Target, from subunit B of an actinomycete linear gramicidin synthase: MIRGPAWFRRRRLERELTEVWCAVLRRERIGRTDRFADLGGDSIAAVRIVNALADRLGTDLSVRVLLETQTVAGMAERVLAPGDGEAGP

Starting binder, a nanobody: QVQLVESGGGSVQAGGSLRLSCAASGSISEDYSMAWFRQAPGKGREGVAVINYVPKYADAVKGRFTISQDNAKNTLYLQMNSLKPEDTAMYYCAAKEGPSNWKLLFQASNLDYWGQGTQVTVSS

The predicted pose of the binder on its target:
Amino acid sequence: MIRGPAWFRRRRLERELTEVWCAVLRRERIGRTDRFADLGGDSIAAVRIVNALADRLGTDLSVRVLLETQTVAGMAERVLAPGDGEAGP
Amino acid sequence: QVQLVESGGGSVQAGGSLRLSCAASGSISEDYSMAWFRQAPGKGREGVAVINYVPKYADAVKGRFTISQDNAKNTLYLQMNSLKPEDTAMYYCAAKEGPSNWKLLFQASNLDYWGQGTQVTVSS
């Protein structure tokens, strides 16, 4: 394997998620546990985030997953979880 | 800085299965995106399967091939099921240092490190 422990992969993923959230929500910083709703997220922002992540990372997350997890950390957990949703490989 | 060594290739009849391995060694201070490519005689290298955070596959192998990793062993795998004669090729493990859009990992020019390859031959 040409990667560090799973902890490094998760941290890098959370960093990439944070960049997308910051761009869409127009924030300079978002903490890994800041809640989407508290950051002023609405349904349009949720769609924009999910679409940007699909394009950049190849994820197949739904708006529902974002709204359920509410946080960058929660989304990262769903991306790295073993069992796929309907659109997995 | 990083060495990649493939193994597990061989000859198999159509419909059979093979599991390729790619052992990685050397300096591994960062996360790398990993890929499997293949090259049939007289053709260019084509991307088969890539993984950054989630696996993605070329259309020709979807549903038949599975890329996976064992972080404890520094090993990347390609499980190849339902093999067809068209899958006959030299298979290469490849790696990209740092972040990348997943679609770019399917282009050989974007990969930083390459193994020497392992031959897969599928007879009809």

The site is mainly helical. One face of the target presents F8, R9, R12, L13 and E16, and beside it a helix ends in A54, D55, R56 and L57 before turning into a loop at G58. The binder's CDR1 starts out along the target's N-terminal stretch, CDR2 reaches from R9 across to G58, and CDR3 meets the helix end. Both chains are numbered sequentially, without an antibody numbering scheme. All structures and binding outcomes here are computed, and none has been measured.

## Candidate 1: Y53V

Against the target, the Y53V form is predicted to perform on a par with the running best, the starting design. Y53, in CDR2, lies against the target's R9, R12, L13, E16 and L57 and hydrogen-bonds to R12 and E16. Valine keeps the L13 contact and bonds to R9 through its backbone.

The pose also shifts: binder E30 and D31 form salt bridges with target R11 and R15, while binder K103 loses its bridge to D55. The new pairings may offset the missing ring. Tyrosine stays.

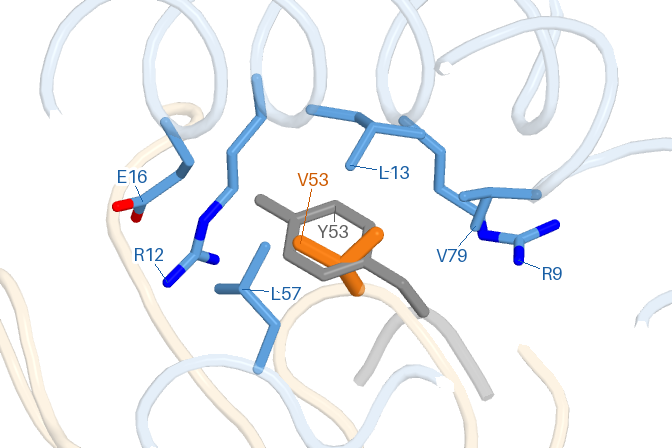
Y53V among target R9, R12, L13, E16 and L57, with the old side chain gray, the new one orange and target residues blue. Each close-up shows one of several predicted models, with close polar atoms joined by dashes; only those that persist from model to model count as bonds in the text.

## Candidate 2: P99I and S100D

Here P99I and S100D are examined together, and predicted binding is diminished. Both sit in CDR3, where P99 grazes target R12 and E16 and S100 grazes R56. The variant has no reliable pose. Losing proline could loosen the loop, or the added charge could be unwelcome, but the two cannot be separated. Neither is kept.

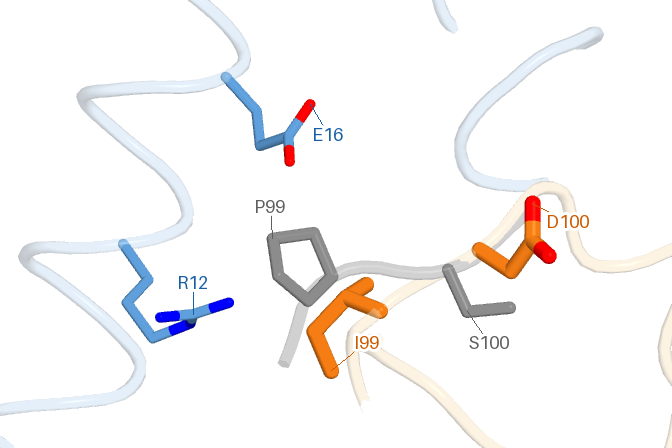
P99I and S100D near target R12 and E16.

## Candidate 3: V54A

Carrying V54A, the binder is predicted to be severely impaired relative to the running best. V54, in CDR2, rests against target G58, and with alanine the complex cannot be placed with confidence. Glycine leaves the target backbone exposed, and valine's branched side chain may cover it in a way that a methyl group cannot.

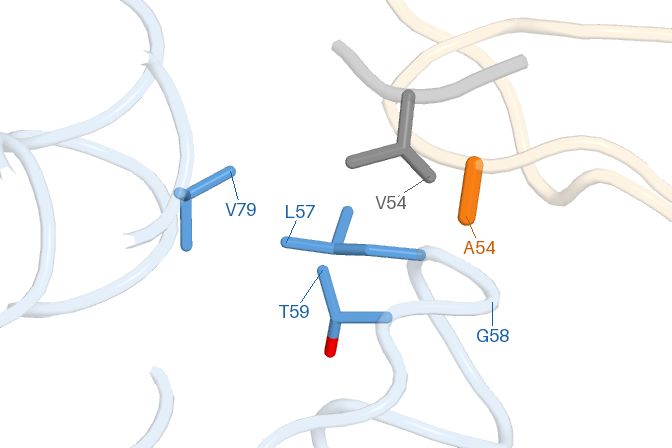
V54A beside target L57, G58, T59 and V79.

## Candidate 4: V54P

According to the prediction, V54P makes the binder much worse at holding the target. Again no dependable pose replaces the one with valine against G58. Proline is close to valine in size but restricts the backbone and removes its amide hydrogen. Taken with alanine, this suggests that valine's shape matters, so V54 stays.

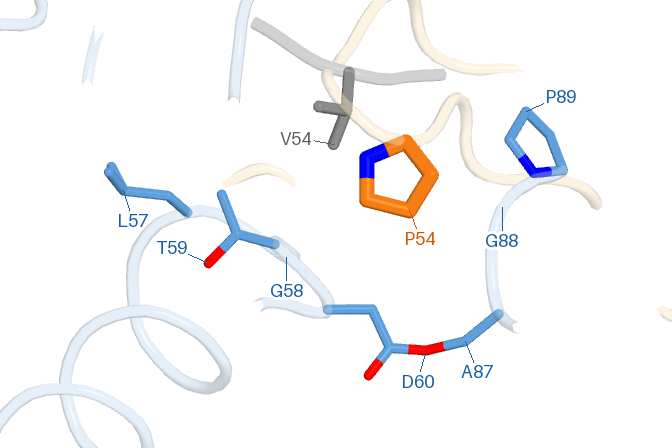
V54P laid onto the earlier design's pose, near target L57, G58, T59 and D60.

## Candidate 5: E30D and N101Y

With E30D and N101Y, predicted binding goes up. In CDR1, E30 only brushes target I2, R3 and G4, whereas the shorter aspartate settles against P5. In CDR3, N101 hydrogen-bonds to the backbone of target D55, and tyrosine trades that bond for contact with D55 and R56.

A broad ring can lie well along charged side chains, which may outweigh the loss of the salt bridge between binder K103 and target D55. The gain belongs to the pair, however, and both changes are carried forward.

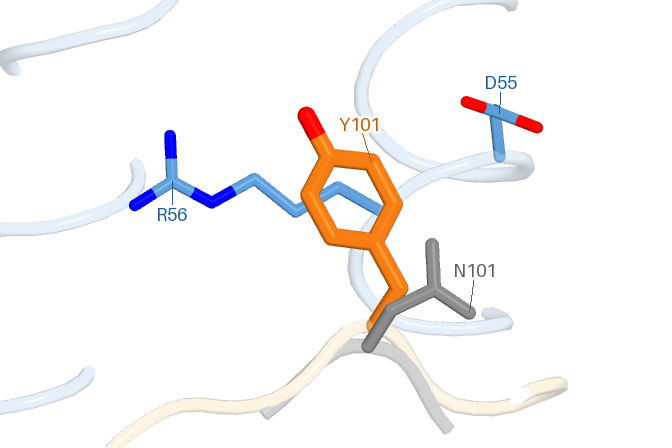
N101Y against target D55 and R56.

## Candidate 6: Y53R

After Y53R, the binder likely binds far more loosely. Tyrosine spans the target's L13 and L57 while bonding to R12 and E16, and the arginine variant finds no convincing pose. Although arginine could in principle pair with E16, it would bring positive charge close to R9 and R12 and suit the leucines poorly. The change is dropped.

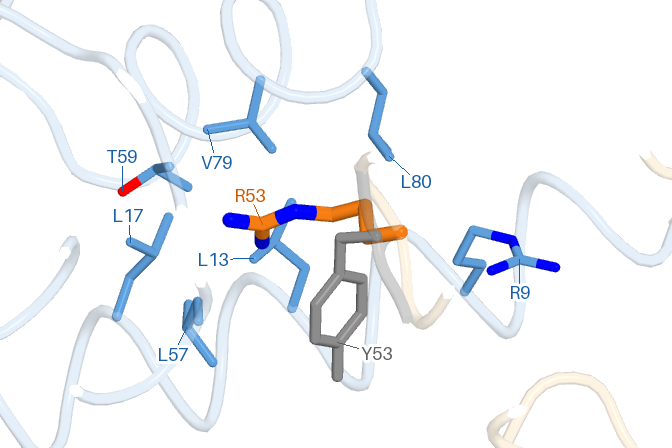
Y53R laid onto the earlier design's pose, among target R9, L13, L17, L57 and L80.

## Candidate 7: D31K

Against the target, the D31K form is predicted to perform better than the running best. In the starting design, D31 of CDR1 forms a salt bridge with target R12, but in the running best it makes only glancing contact, as does the lysine.

The gains are nearby. Binder S29 now lies against target P5 and hydrogen-bonds to its backbone, and the backbone of binder Y32 bonds to R12. Charge alone would argue against lysine near arginine, so the benefit probably comes from how CDR1 settles. K31 is carried forward.

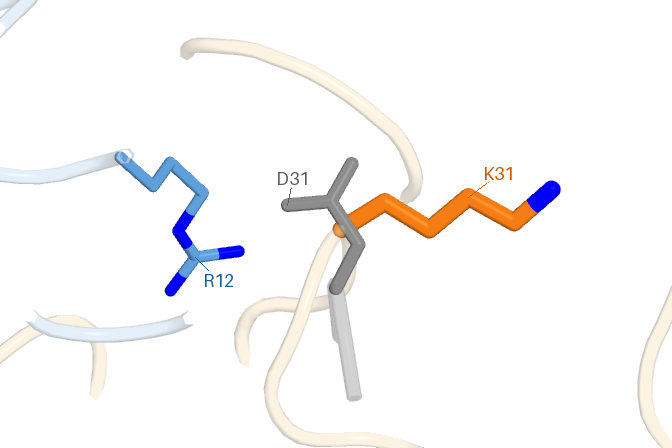
D31K near target R12.

## Candidate 8: S27A

Here S27A is examined, and predicted binding is essentially unaffected. Neither serine nor alanine at this CDR1 position makes a persistent contact with the target, so the hydroxyl appears to have little to contribute. The running best stands.

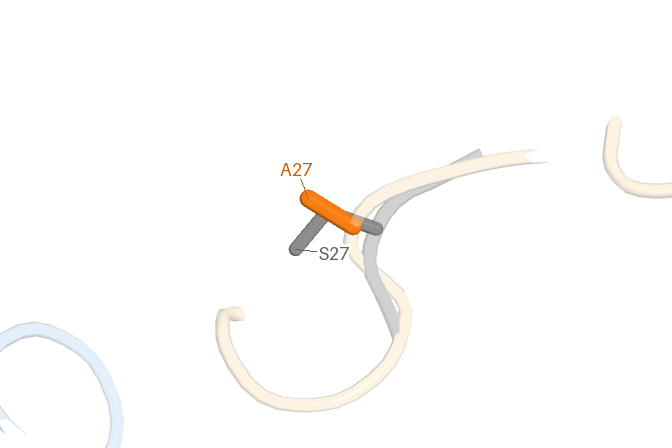
S27A, with no target residue close enough to be drawn.

## Candidate 9: Y53V

Carrying Y53V on this later background, the binder is impaired in predicted binding. Valine still touches target R12, L13 and L57, but loses tyrosine's contacts with R9 and E16 and its hydrogen bond to R12. Binder S29 also leaves P5, and V54 leaves G58.

Binder D30 gains salt bridges with target R11 and R15, echoing the first candidate, but this time they apparently do not compensate. The cost of a change can depend on the sequence around it. Y53 stays.

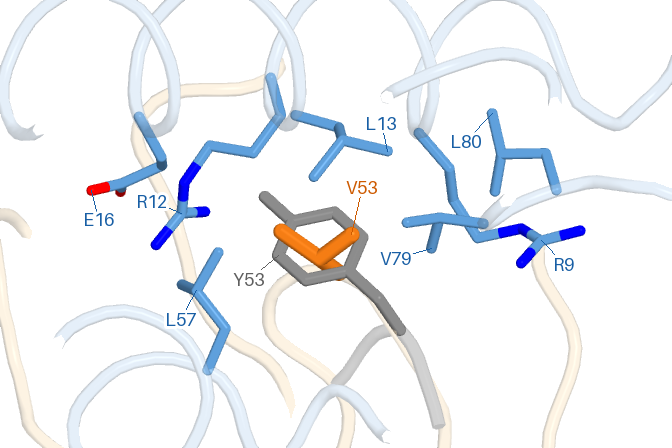
Y53V among target R9, R12, L13, E16 and L57.

## Candidate 10: W102Y

According to the prediction, W102Y makes the binder worse at holding the target. W102, in CDR3, covers target L57 and G58 and hydrogen-bonds to the backbone of A54 and D55. Tyrosine keeps the packing and a main-chain bond with R56, but loses the bonds to A54 and D55.

A helix end exposes carbonyl groups, and the indole NH seems placed to serve them where a tyrosine hydroxyl is not. Tryptophan is retained.

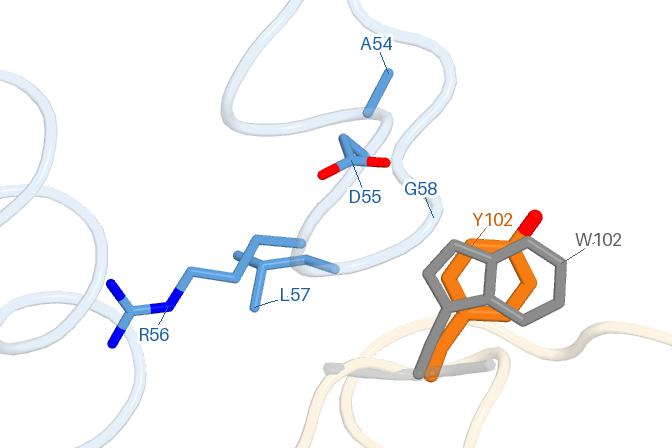
W102Y at target A54, D55, R56, L57 and G58.

## Candidate 11: Y101H

With Y101H, predicted binding goes down sharply. Histidine touches the same target residues as tyrosine, D55 and R56, yet farther away the backbones of binder Y32 and Y53 lose their bonds to R12 and R9. The smaller, more polar ring may seat the binder less well, though the local contacts do not explain so large a drop. Y101 stays.

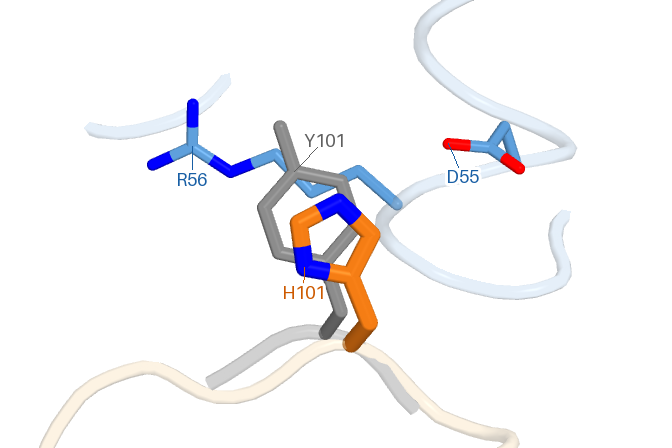
Y101H against target D55 and R56.

## Candidate 12: Y101R and W102K

After Y101R and W102K, the binder likely binds much more loosely. The aromatic pair that covers the target from D55 to G58 becomes two flexible cations, and no trustworthy pose emerges. Lost ring surface and repulsion from target R56 are both plausible causes, but neither change can be singled out. Both are discarded.

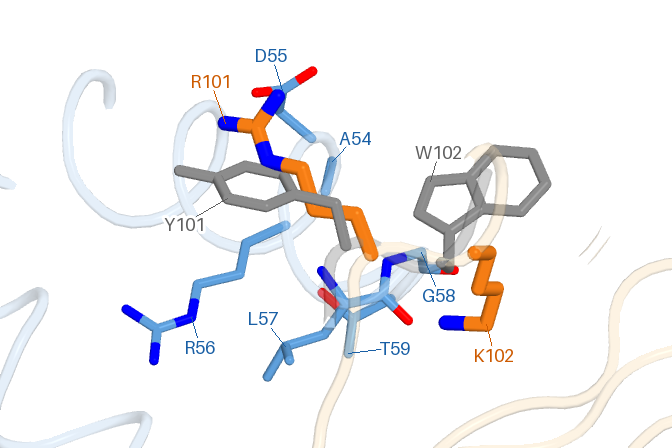
Y101R and W102K laid onto the earlier design's pose, beside target A54 through T59.

## Candidate 13: N52Q and Y101D

Against the target, the form with N52Q and Y101D is predicted to perform far worse than the running best. N52, in CDR2, hydrogen-bonds to target R12 and, through its backbone, to R9. The longer glutamine merely skims those residues and L57. At 101, aspartate gives up tyrosine's packing and only grazes R56, despite the opposite charge.

Binder S29 also loses its packing against P5, and Y32 and Y53 lose backbone bonds to R12 and R9. Either change could be responsible, and neither is kept.

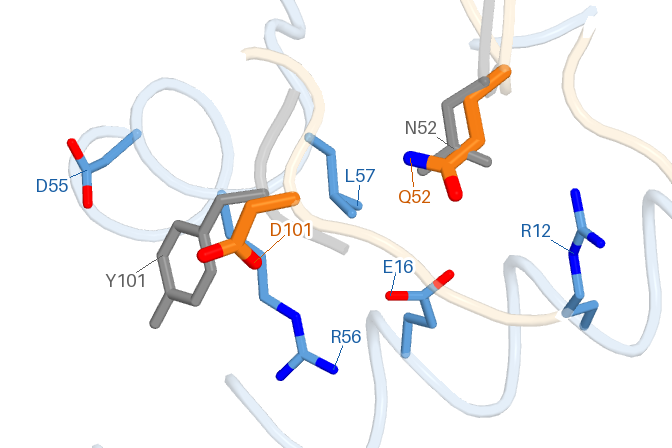
N52Q and Y101D near target R12, E16, D55, R56 and L57.

## Candidate 14: I51E and W102E

Here I51E and W102E are examined together, and predicted binding is greatly diminished. I51, in CDR2, has only marginal contact with target R9, while W102 caps the helix end. The variant cannot be positioned reliably. Glutamate has no donor for the exposed carbonyls, and replacing I51 may disturb the binder's own packing, though their shares are unknown. Both are dropped.

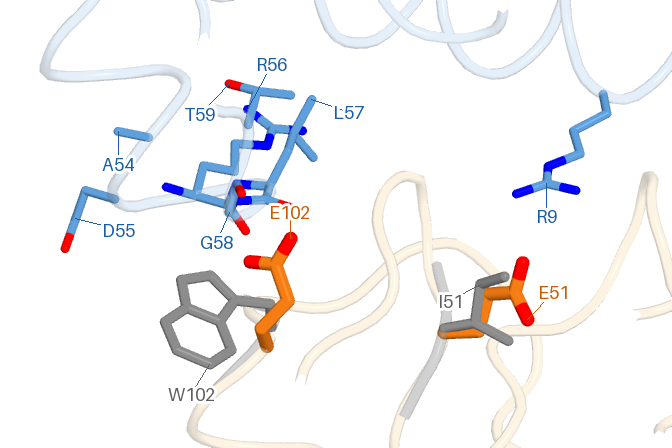
I51E and W102E laid onto the earlier design's pose, near target R9 and A54 through T59.

## Candidate 15: S33P

Carrying S33P, the binder is improved in predicted binding over the running best. Serine and proline alike only brush target R12, but the rest of CDR1 rearranges. Binder S27 now meets F8, and D30 lies against A6 and hydrogen-bonds to the backbone of W7. The contacts of binder S29 with P5 and of Y32 with R12 disappear.

Proline may restrain the loop in a shape that fits the start of this target helix. P33 is carried forward.

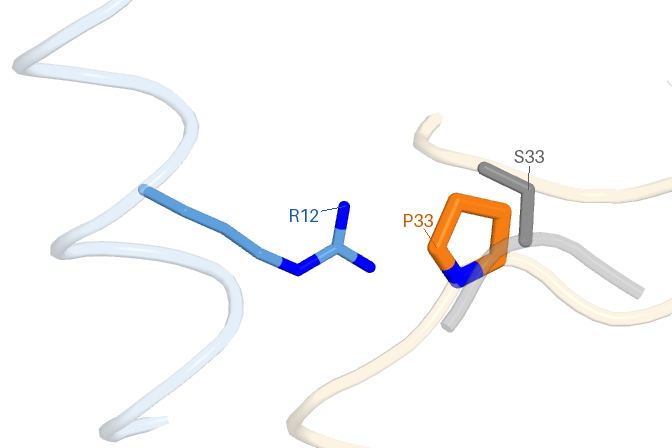
S33P near target R12.

## Candidate 16: S27A

According to the prediction, S27A makes the binder no better or worse at holding the target. Position 27 now touches target F8, and alanine does so just as serine does. The contact seems not to need a hydroxyl, and S27 remains.

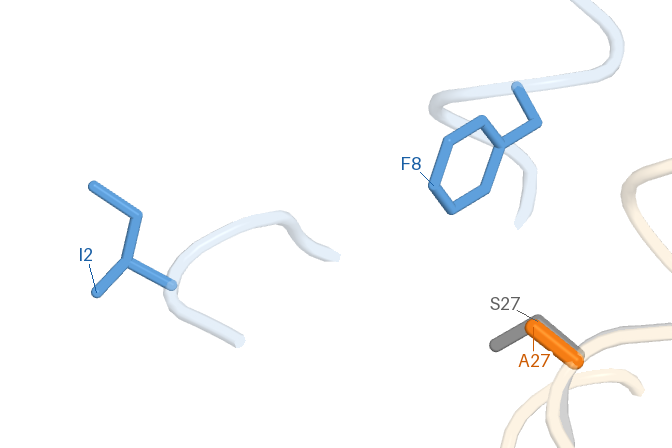
S27A beside target I2 and F8.

## Candidate 17: S27A and Y57V

With S27A and Y57V, predicted binding stays about the same. Alanine again preserves the contact with target F8. Binder position 57, in CDR2, has no lasting target contact as either tyrosine or valine, which probably explains its tolerance. Neither change is adopted.

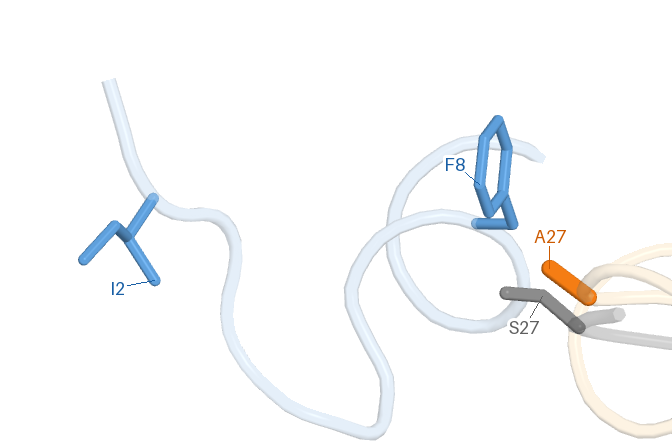
S27A beside target I2 and F8.

## The overall best

Candidate 15 is the best design, carrying E30D, D31K, S33P and N101Y. Its interface is modelled with confidence, and its predicted binding is far better than that of the starting design.

Final sequence: QVQLVESGGGSVQAGGSLRLSCAASGSISDKYPMAWFRQAPGKGREGVAVINYVPKYADAVKGRFTISQDNAKNTLYLQMNSLKPEDTAMYYCAAKEGPSYWKLLFQASNLDYWGQGTQVTVSS

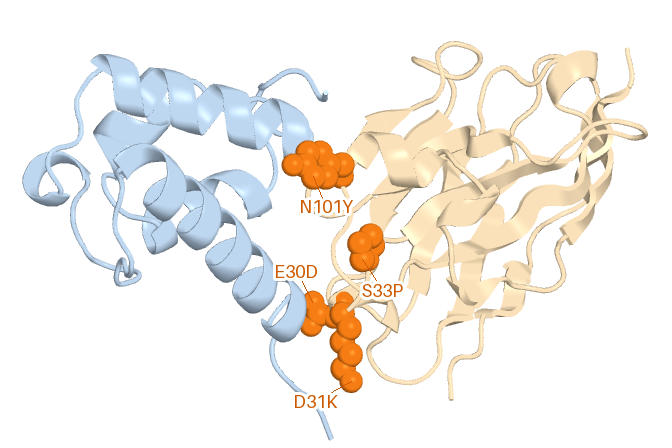
The final complex, with the target pale blue, the binder pale orange and the side chains that differ from the start as orange spheres.

## What this target wants

The predictions favor aromatic side chains at three binder positions. Y53 covers target L13, L57 and L80 while bonding to R12 and E16. Y101 lies along D55 and R56, and W102 combines packing over L57 and G58 with a hydrogen bond to the A54 backbone. They also favor valine at 54, which ends up against T59. Binder N52, K56 and framework Q69 add hydrogen bonds to target R12, G58 and R9, respectively, though none is tested alone.

In CDR1, the favored combination is D30, K31 and P33. The short acid bonds to the backbone of target W7, F8 and R9, where a helix's first turn offers free amides, while lysine and proline seem to help mainly through loop shape. Binder positions 27 and 57 tolerate the replacements tried.

The predictions argue against smaller rings at 101 or 102, alanine or proline at 54, and shrinking Y53 once the surrounding contacts have developed. They also discourage trading the aromatics for charges: although the site is rich in charged residues, every candidate that does so is predicted to bind far worse.